# Mutating a minibinder against EXL6

The target is protein EXORDIUM-like 6 (EXL6) from Arabidopsis thaliana.

Target sequence: REPPSQIPNGTLDLSLLWYGQFTPTQKERVHDFIESLNFDAKEGLDPKVSAWWKVVESYQERFEVKDIYRQKKSNRTVAPRIKVKVVRSYVDEKMKYGKELTMGNGEKLVETAIGNMSKVVPVVLLSAQVRAHGVGFCDGTCQHNALAKIKGQKEPRRYIMVSNPEVECPGECAWPFHTADKGPRGMTYQPASGEVGADALVIQLATGLADLATNPDLTKSLFKSETTPYNDDVKKNHESSSMYIVDPATKCTRVFGSGAFPGFTGRIRVDPITGGAFNSHGINHLKFLIPSIWDPKTKSCWTPM

Starting binder sequence: DKITVTVRVTDEGRTKTFKFTVDSPEEMREIMERIREIIEEMNPREVEITIHTSDPELAMMFAMIMAEMFRRMGFTEIYIHYKITNGKLTVEVEGERD

The predicted pose of the binder on its target:
Amino acid sequence: REPPSQIPNGTLDLSLLWYGQFTPTQKERVHDFIESLNFDAKEGLDPKVSAWWKVVESYQERFEVKDIYRQKKSNRTVAPRIKVKVVRSYVDEKMKYGKELTMGNGEKLVETAIGNMSKVVPVVLLSAQVRAHGVGFCDGTCQHNALAKIKGQKEPRRYIMVSNPEVECPGECAWPFHTADKGPRGMTYQPASGEVGADALVIQLATGLADLATNPDLTKSLFKSETTPYNDDVKKNHESSSMYIVDPATKCTRVFGSGAFPGFTGRIRVDPITGGAFNSHGINHLKFLIPSIWDPKTKSCWTPM
Amino acid sequence: DKITVTVRVTDEGRTKTFKFTVDSPEEMREIMERIREIIEEMNPREVEITIHTSDPELAMMFAMIMAEMFRRMGFTEIYIHYKITNGKLTVEVEGERD
């Protein structure tokens, strides 16, 4: 049991903290997306959100398959399932720490999301009214995976913080439902839910969950680069050999379908009823646009189509 | 730059191709109307519309208009795919129906 499990016991229990004001559609969309990660019934429509999540789950095979001895006796070729559950949902519409969130106040929100629960992963969702400082939003990331030191606990706790993409850098974090900051600025896709802030939030949450599930302790480098995956800005400013850790979903940022290239999603579908863009199906035949994730088996960004 | 539009309509495994060259934005409206007429006249089960342009905003607008046309005509499978070929932007909009 020397190789660390990146996921405890095949479950991922989430405690959601909604900081600020959110629409009913945003809340429903996030819950429906999370439930769709577990949904693999035969009568469900393909491609499924859960097929994407299976790529995330396959990262567990890596330390089983890569054992030094690779004995023929091992039958492990299938990764364990990771069941995702929301075990608490807490709403702070009054924004206890105001609209300008410091890193320290962000960690206090994480403590609130944890409460007395010893095994949850806190997810702090920030509304459009909130700006979070020191996290790197608008600088290549739209969700934040980190460790927080929690009062009264010896071990730091893993958490996800997700920005609301409609206001804080929408061209980066709400794309493709908003005109991109880079690349073409014309018309964009319609969100399948009817709300940019709901479907963009799902994209960023999906990225955060995938990156957490593939590297829950932030102790492993899955990919290293001397440059960022989206630009050479670091090369211009460095003499040093800085190494950048690129998580599997972050490695496939802005890829949603086959044939994607900078500024363009790749192949997507249009819902004949709503006109919304999607690439996958979840529970109740709901349609989602989810980001890609690096598939180590094919050494490419896995896309639903 | 020249804008080219290719329309492929397919029914029962047989494909017919229509090609248009557009020299100005004013001609684009006429081409979109002609495309609608082709689909109405031939009543195909599958349609693929391809536009080659150096203007990405025009390509995106064209794709959205064609996708909306497919929705109104009862197409149930609608796809949009942007590509770069030989340094030029290509957008494919596909529709299928029973």

All structures and binding outcomes here are computed predictions, untested by experiment.

## E57I and Y79W

The binder's E57, in helix 2, rests against target R185, and its Y79, in strand 4, against target R267, R269 and M305. Is E57I with Y79W a gain-of-affinity change?

No, predicted affinity falls, and the starting design stays. I57 only grazes target R185 and M187, while W79 loses M305. The binder also gives up H81's hydrogen bond to target S258 and E94's salt bridge to target R267. These losses may explain the decline, though neither mutation is isolated.

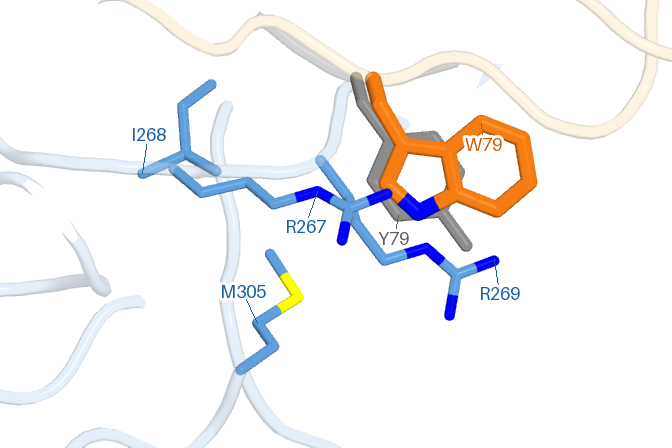
Y79W beside target R267, R269 and M305, with the old side chain gray, the new one orange and target residues blue. These views use one predicted model apiece and draw its polar contacts as dashes; a bond that most other predictions lack is treated as absent in the text.

## M61K and A67V

In helix 2, binder M61 contacts target M187, and binder A67 brushes target V270. Suppose M61K and A67V are introduced. What happens to binding?

Little change is predicted, and neither is kept. V67 fits against V270, but K61 leaves M187, and binder E77 loses its salt bridge to target R269. Gains and losses may cancel.

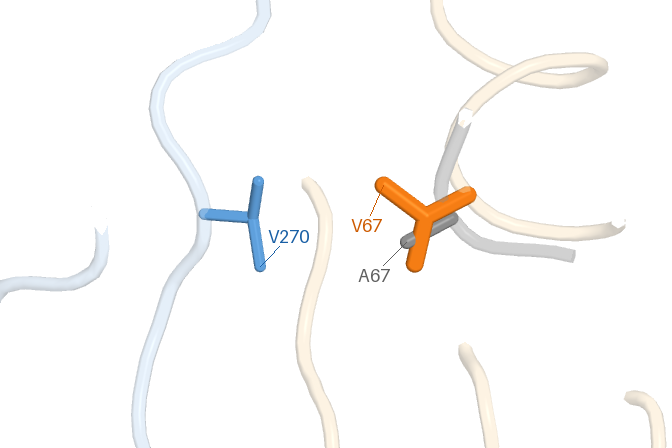
A67V beside target V270.

## M60F and I65E

Binder M60 lies against target M187, while I65, on the same helix, has no lasting target contact. Do M60F and I65E cost anything in binding?

No, predicted binding improves, making this the best design so far. F60 spreads across target G186, M187, T188 and Y189, and binder E57 gains a hydrogen bond to target R185's backbone. E65 stays clear of the target. The ring's broader coverage of the loop is a plausible reason, but the mutations are tested together.

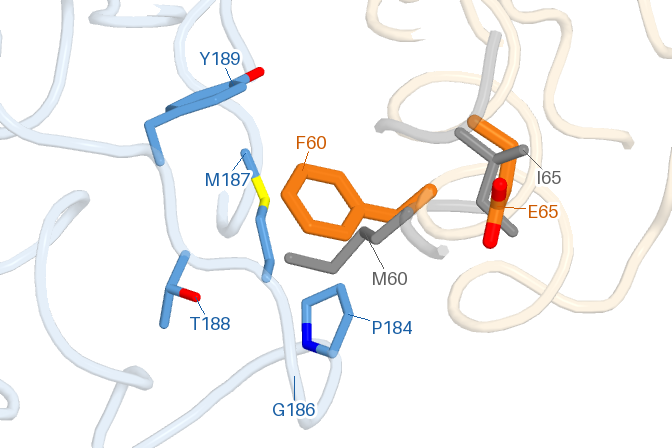
M60F and I65E with target P184 and G186 through Y189.

## M64L and A67V

Binder M64, in helix 2, leans on target Y189, and binder A67 skims target V270. What do M64L and A67V do to the strength of the complex?

They weaken it in the model and are dropped. V67 meets V270, but L64 loses Y189 and only brushes target T188. Binder R71 also loses its hydrogen bond to target D271's backbone. Branched leucine may lack the reach of flexible methionine.

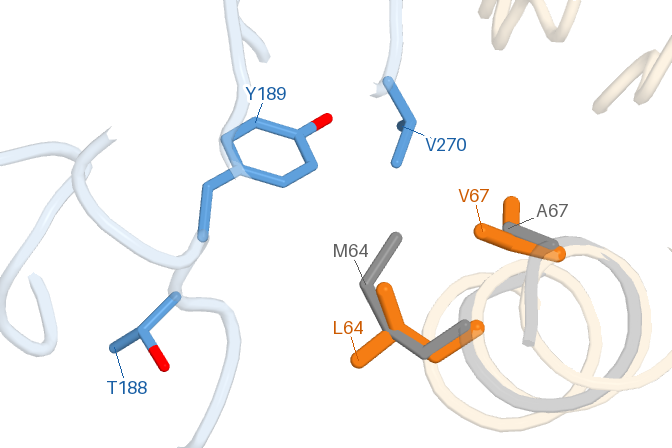
M64L and A67V with target T188, Y189 and V270.

## E57Q, I78W and H81N

Binder E57 and H81 hydrogen-bond to the backbones of target R185 and S258, respectively. Binder I78, in strand 4, shares a backbone hydrogen bond with target V270 and nestles against V270 and P272. Do E57Q, I78W and H81N compromise recognition of the target?

Yes, predicted recognition suffers severely, and the variant is discarded. The binder can no longer be placed reliably, so its new contacts are unknown. Bulky tryptophan might disrupt the strand pairing, although the other mutations could contribute.

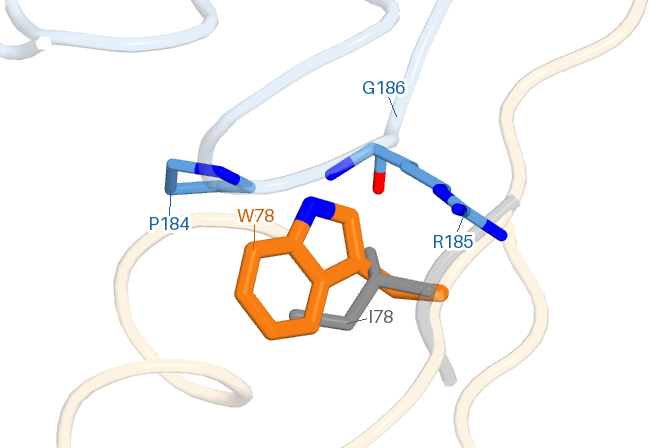
I78W near target P184, R185 and G186, with the old binder overlaid on the new pose.

## I80F, H81D and L89Y

Binder I80 pairs its backbone with target I268 and touches target V270. Its neighbor H81 contacts target S258 and R267, and binder L89, in strand 5, meets target F264. Do I80F, H81D and L89Y bring a gain in affinity?

No, expected affinity drops sharply, and none is kept. The modelled arrangement is too uncertain to read contacts from. Larger rings may crowd the paired strands, or aspartate, a poor strand former, may unsettle them.

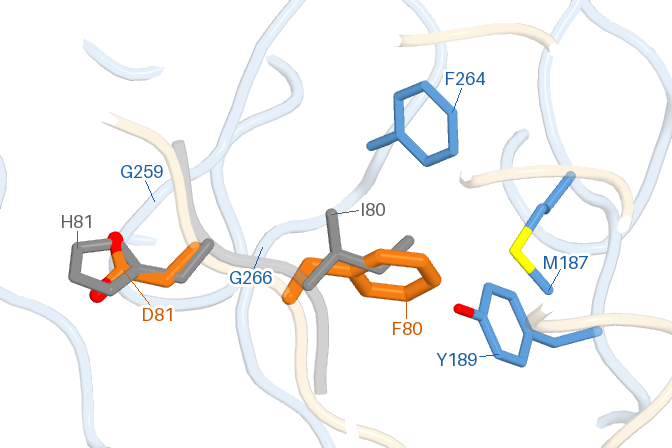
I80F and H81D near target M187, Y189 and F264, with the old binder overlaid on the new pose.

## M61K, E68A, E77W and Y79E

Binder M61 and E68 currently make no stable target contact. In strand 4, E77 forms a salt bridge with target R269, and Y79 touches target R267, R269 and M305. Suppose M61K, E68A, E77W and Y79E are introduced. How does binding respond?

It is predicted to improve slightly, and all four carry forward. W77 lies against R269, and E79 keeps the tyrosine's partners while adding a salt bridge to R267. K61 and A68 stay off the target. An aromatic face and a carboxylate both suit arginine, but losses may limit the benefit: binder R71 and H81 lose hydrogen bonds to target D271 and S258, and binder I80 loses its packing against target I268.

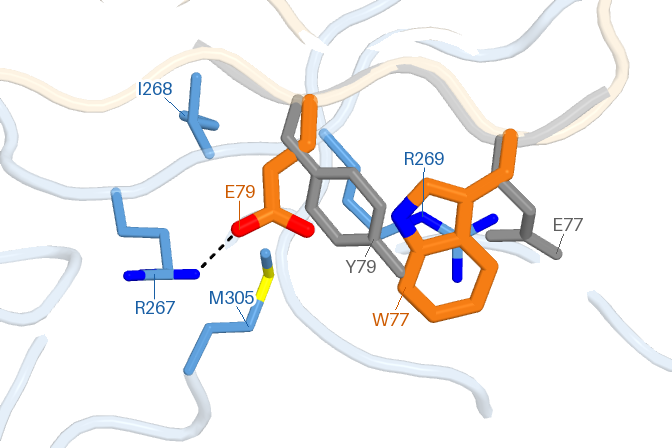
Y79E and E77W beside target R267, R269 and M305.

## A68E and R72E

Neither A68 nor R72, in the binder's helix 2, holds on to the target. Do A68E and R72E cost any binding?

No, predicted binding holds, and the best design so far stays. Neither glutamate engages the target, which probably explains the tolerance. Binder I80 regains its packing against target I268, while binder E79 loses target M305.

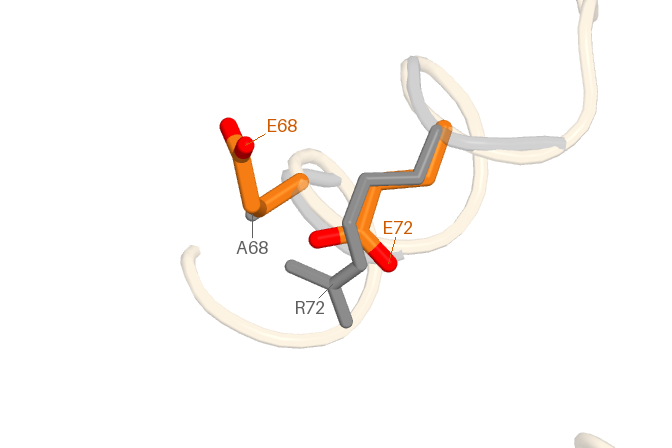
A68E and R72E, with no target residue close enough to draw.

## F60M, K61M and Y82I

Binder F60 now touches target G186 and M187, and binder K61 has no regular partner. In strand 4, Y82 hydrogen-bonds to target Y189 and contacts target F264. What do F60M, K61M and Y82I do to the strength of the complex?

They strengthen it in the prediction, giving a new best design so far. M60 meets target P184 and Y189, M61 recovers M187, and I82 sits against target F261 and F264. Binder H81 regains its bond to target S258, though binder L89 leaves F264. The three nonpolar side chains may together fit these loops better.

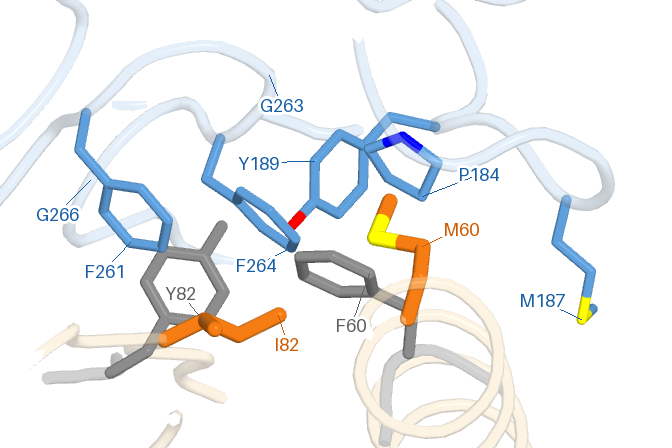
Y82I and F60M among target P184, M187, Y189, F261 and F264.

## W77Y

Binder W77 rests on target R269. Does W77Y compromise recognition?

No, modelled recognition is essentially unaffected, and W77 stays. Y77 also lies against R269, and binder E57 gains a salt bridge to target R185. Either ring seems able to cover the arginine.

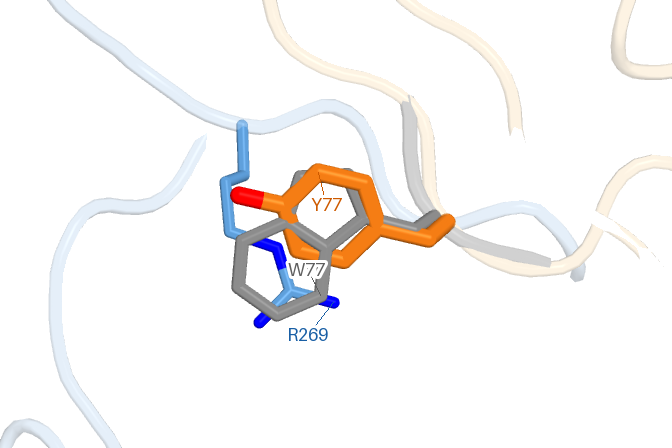
W77Y beside target R269.

## E65I and A68E

In helix 2, binder E65 grazes target M187, and binder A68 stays off the target. Is E65I with A68E a gain-of-affinity change?

No, predicted affinity is about unchanged, and neither is adopted. I65 still only skims M187, and E68 finds no partner, although binder A67 settles against target V270. Both mutated positions appear peripheral.

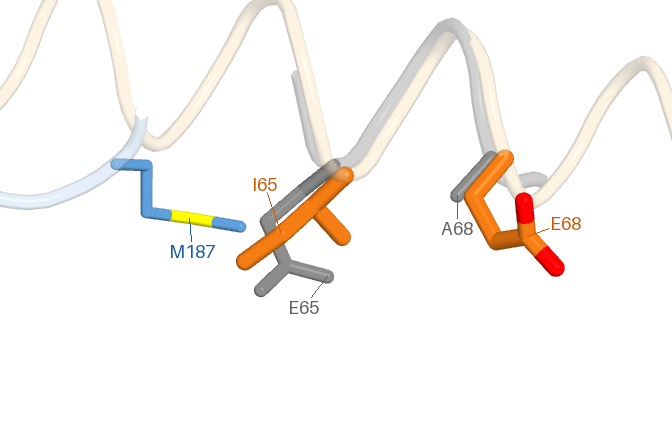
E65I and A68E with target M187.

## P56L

Binder P56, early in helix 2, sits against target F264. Suppose P56L is introduced. What becomes of binding?

It is predicted to weaken greatly, so proline stays. L56 makes only glancing contacts with target P184, G186 and F261 through G263. Binder E57 and M60 lose target P184, and M60 also leaves target Y189, moving to G186 and M187. Compact, rigid proline probably seats this end of the helix between the target's loops in a way leucine cannot.

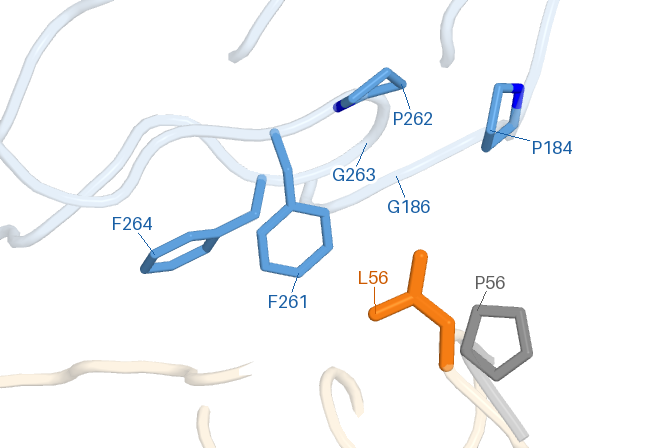
P56L among target P184, G186 and F261 through F264.

## A68E and I82Y

Binder A68 lacks a target partner, while binder I82 contacts target F261 and F264. Do A68E and I82Y cost anything in binding?

Yes, some predicted binding is lost, and both are dropped. Y82 keeps both phenylalanines and adds target G266 and a hydrogen bond to target Y189. However, helix 2 rearranges its contacts: P56 trades target F264 for P184, M60 trades P184 for target M187, and M64 loses M187. Since earlier variants tolerate A68E, the tyrosine's bulk is the likelier cause.

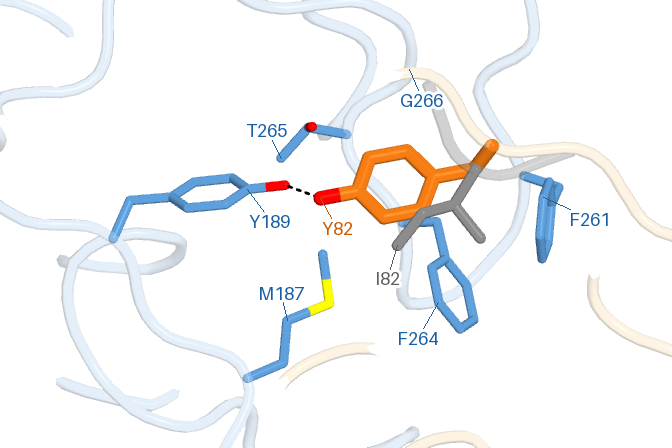
I82Y among target Y189, F261, F264 and G266.

## A67V and A68E

Binder A67 lightly touches target V270, and its neighbor A68 makes no lasting contact. What do A67V and A68E do to the strength of the complex?

They are predicted to weaken it, and neither is kept. V67 presses against V270, and binder M60 and I80 gain target M187, but binder P56 loses target F264, and E57 and M60 lose target P184. Valine may nudge the helix out of place, although its neutral result alongside M61K suggests that any penalty depends on context.

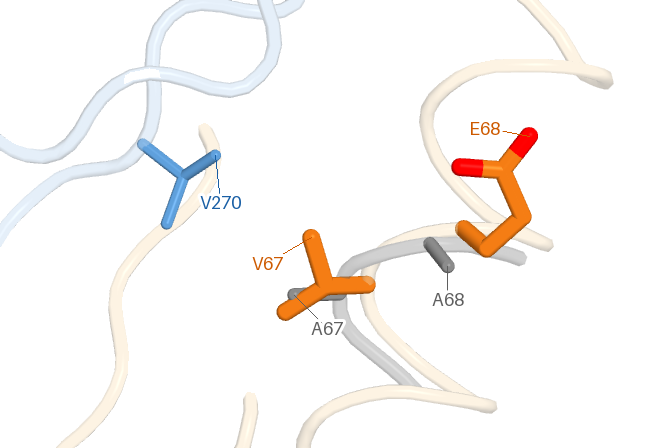
A67V and A68E with target V270.

## The overall best design

The variant made with F60M, K61M and Y82I is the best overall, with a confidently modelled interface and far better predicted binding than the start. Positions 60 and 61 are back to methionine, so its net mutations are I65E, E68A, E77W, Y79E and Y82I.

Final sequence: DKITVTVRVTDEGRTKTFKFTVDSPEEMREIMERIREIIEEMNPREVEITIHTSDPELAMMFAMEMAAMFRRMGFTWIEIHIKITNGKLTVEVEGERD

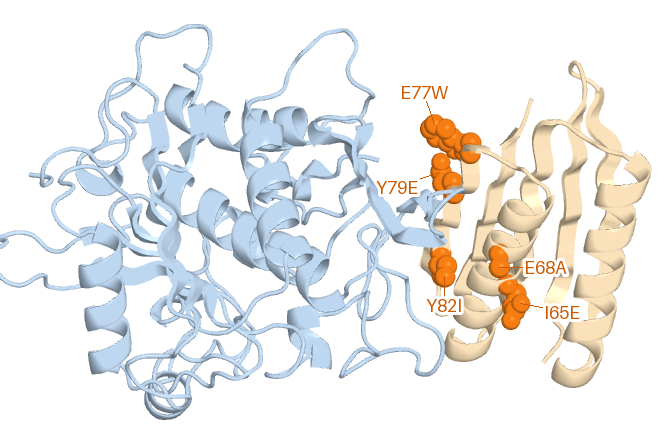
The final complex, with the target pale blue, the binder pale orange and side chains that differ from the start as orange spheres.

## What EXL6 wants from a binder

The predictions favor a binder strand whose I78 and I80 pair with the backbone of target V270 and I268, with H81 bonding to target S258. The best design offers target R269 an aromatic ring at 77, target R267 a glutamate at 79, and target F261 and F264 an aliphatic patch of I82, I84 and L89.

On helix 2, the predictions favor proline at 56, flexible methionines at 60, 61 and 64 against target P184, M187 and Y189, and hydrogen bonds from E57 and R71 to the target's backbone. Phenylalanine at 60 also appears in improved variants, and binder positions 65, 68 and 72 seem tolerant.

The clearest mutation to avoid is P56L. Variants with large rings at 78 or 80, each also replacing H81, fare very poorly too. M64L, A67V and I82Y deserve caution, though each is tested only in combination: an added local contact can come with weaker predicted binding overall.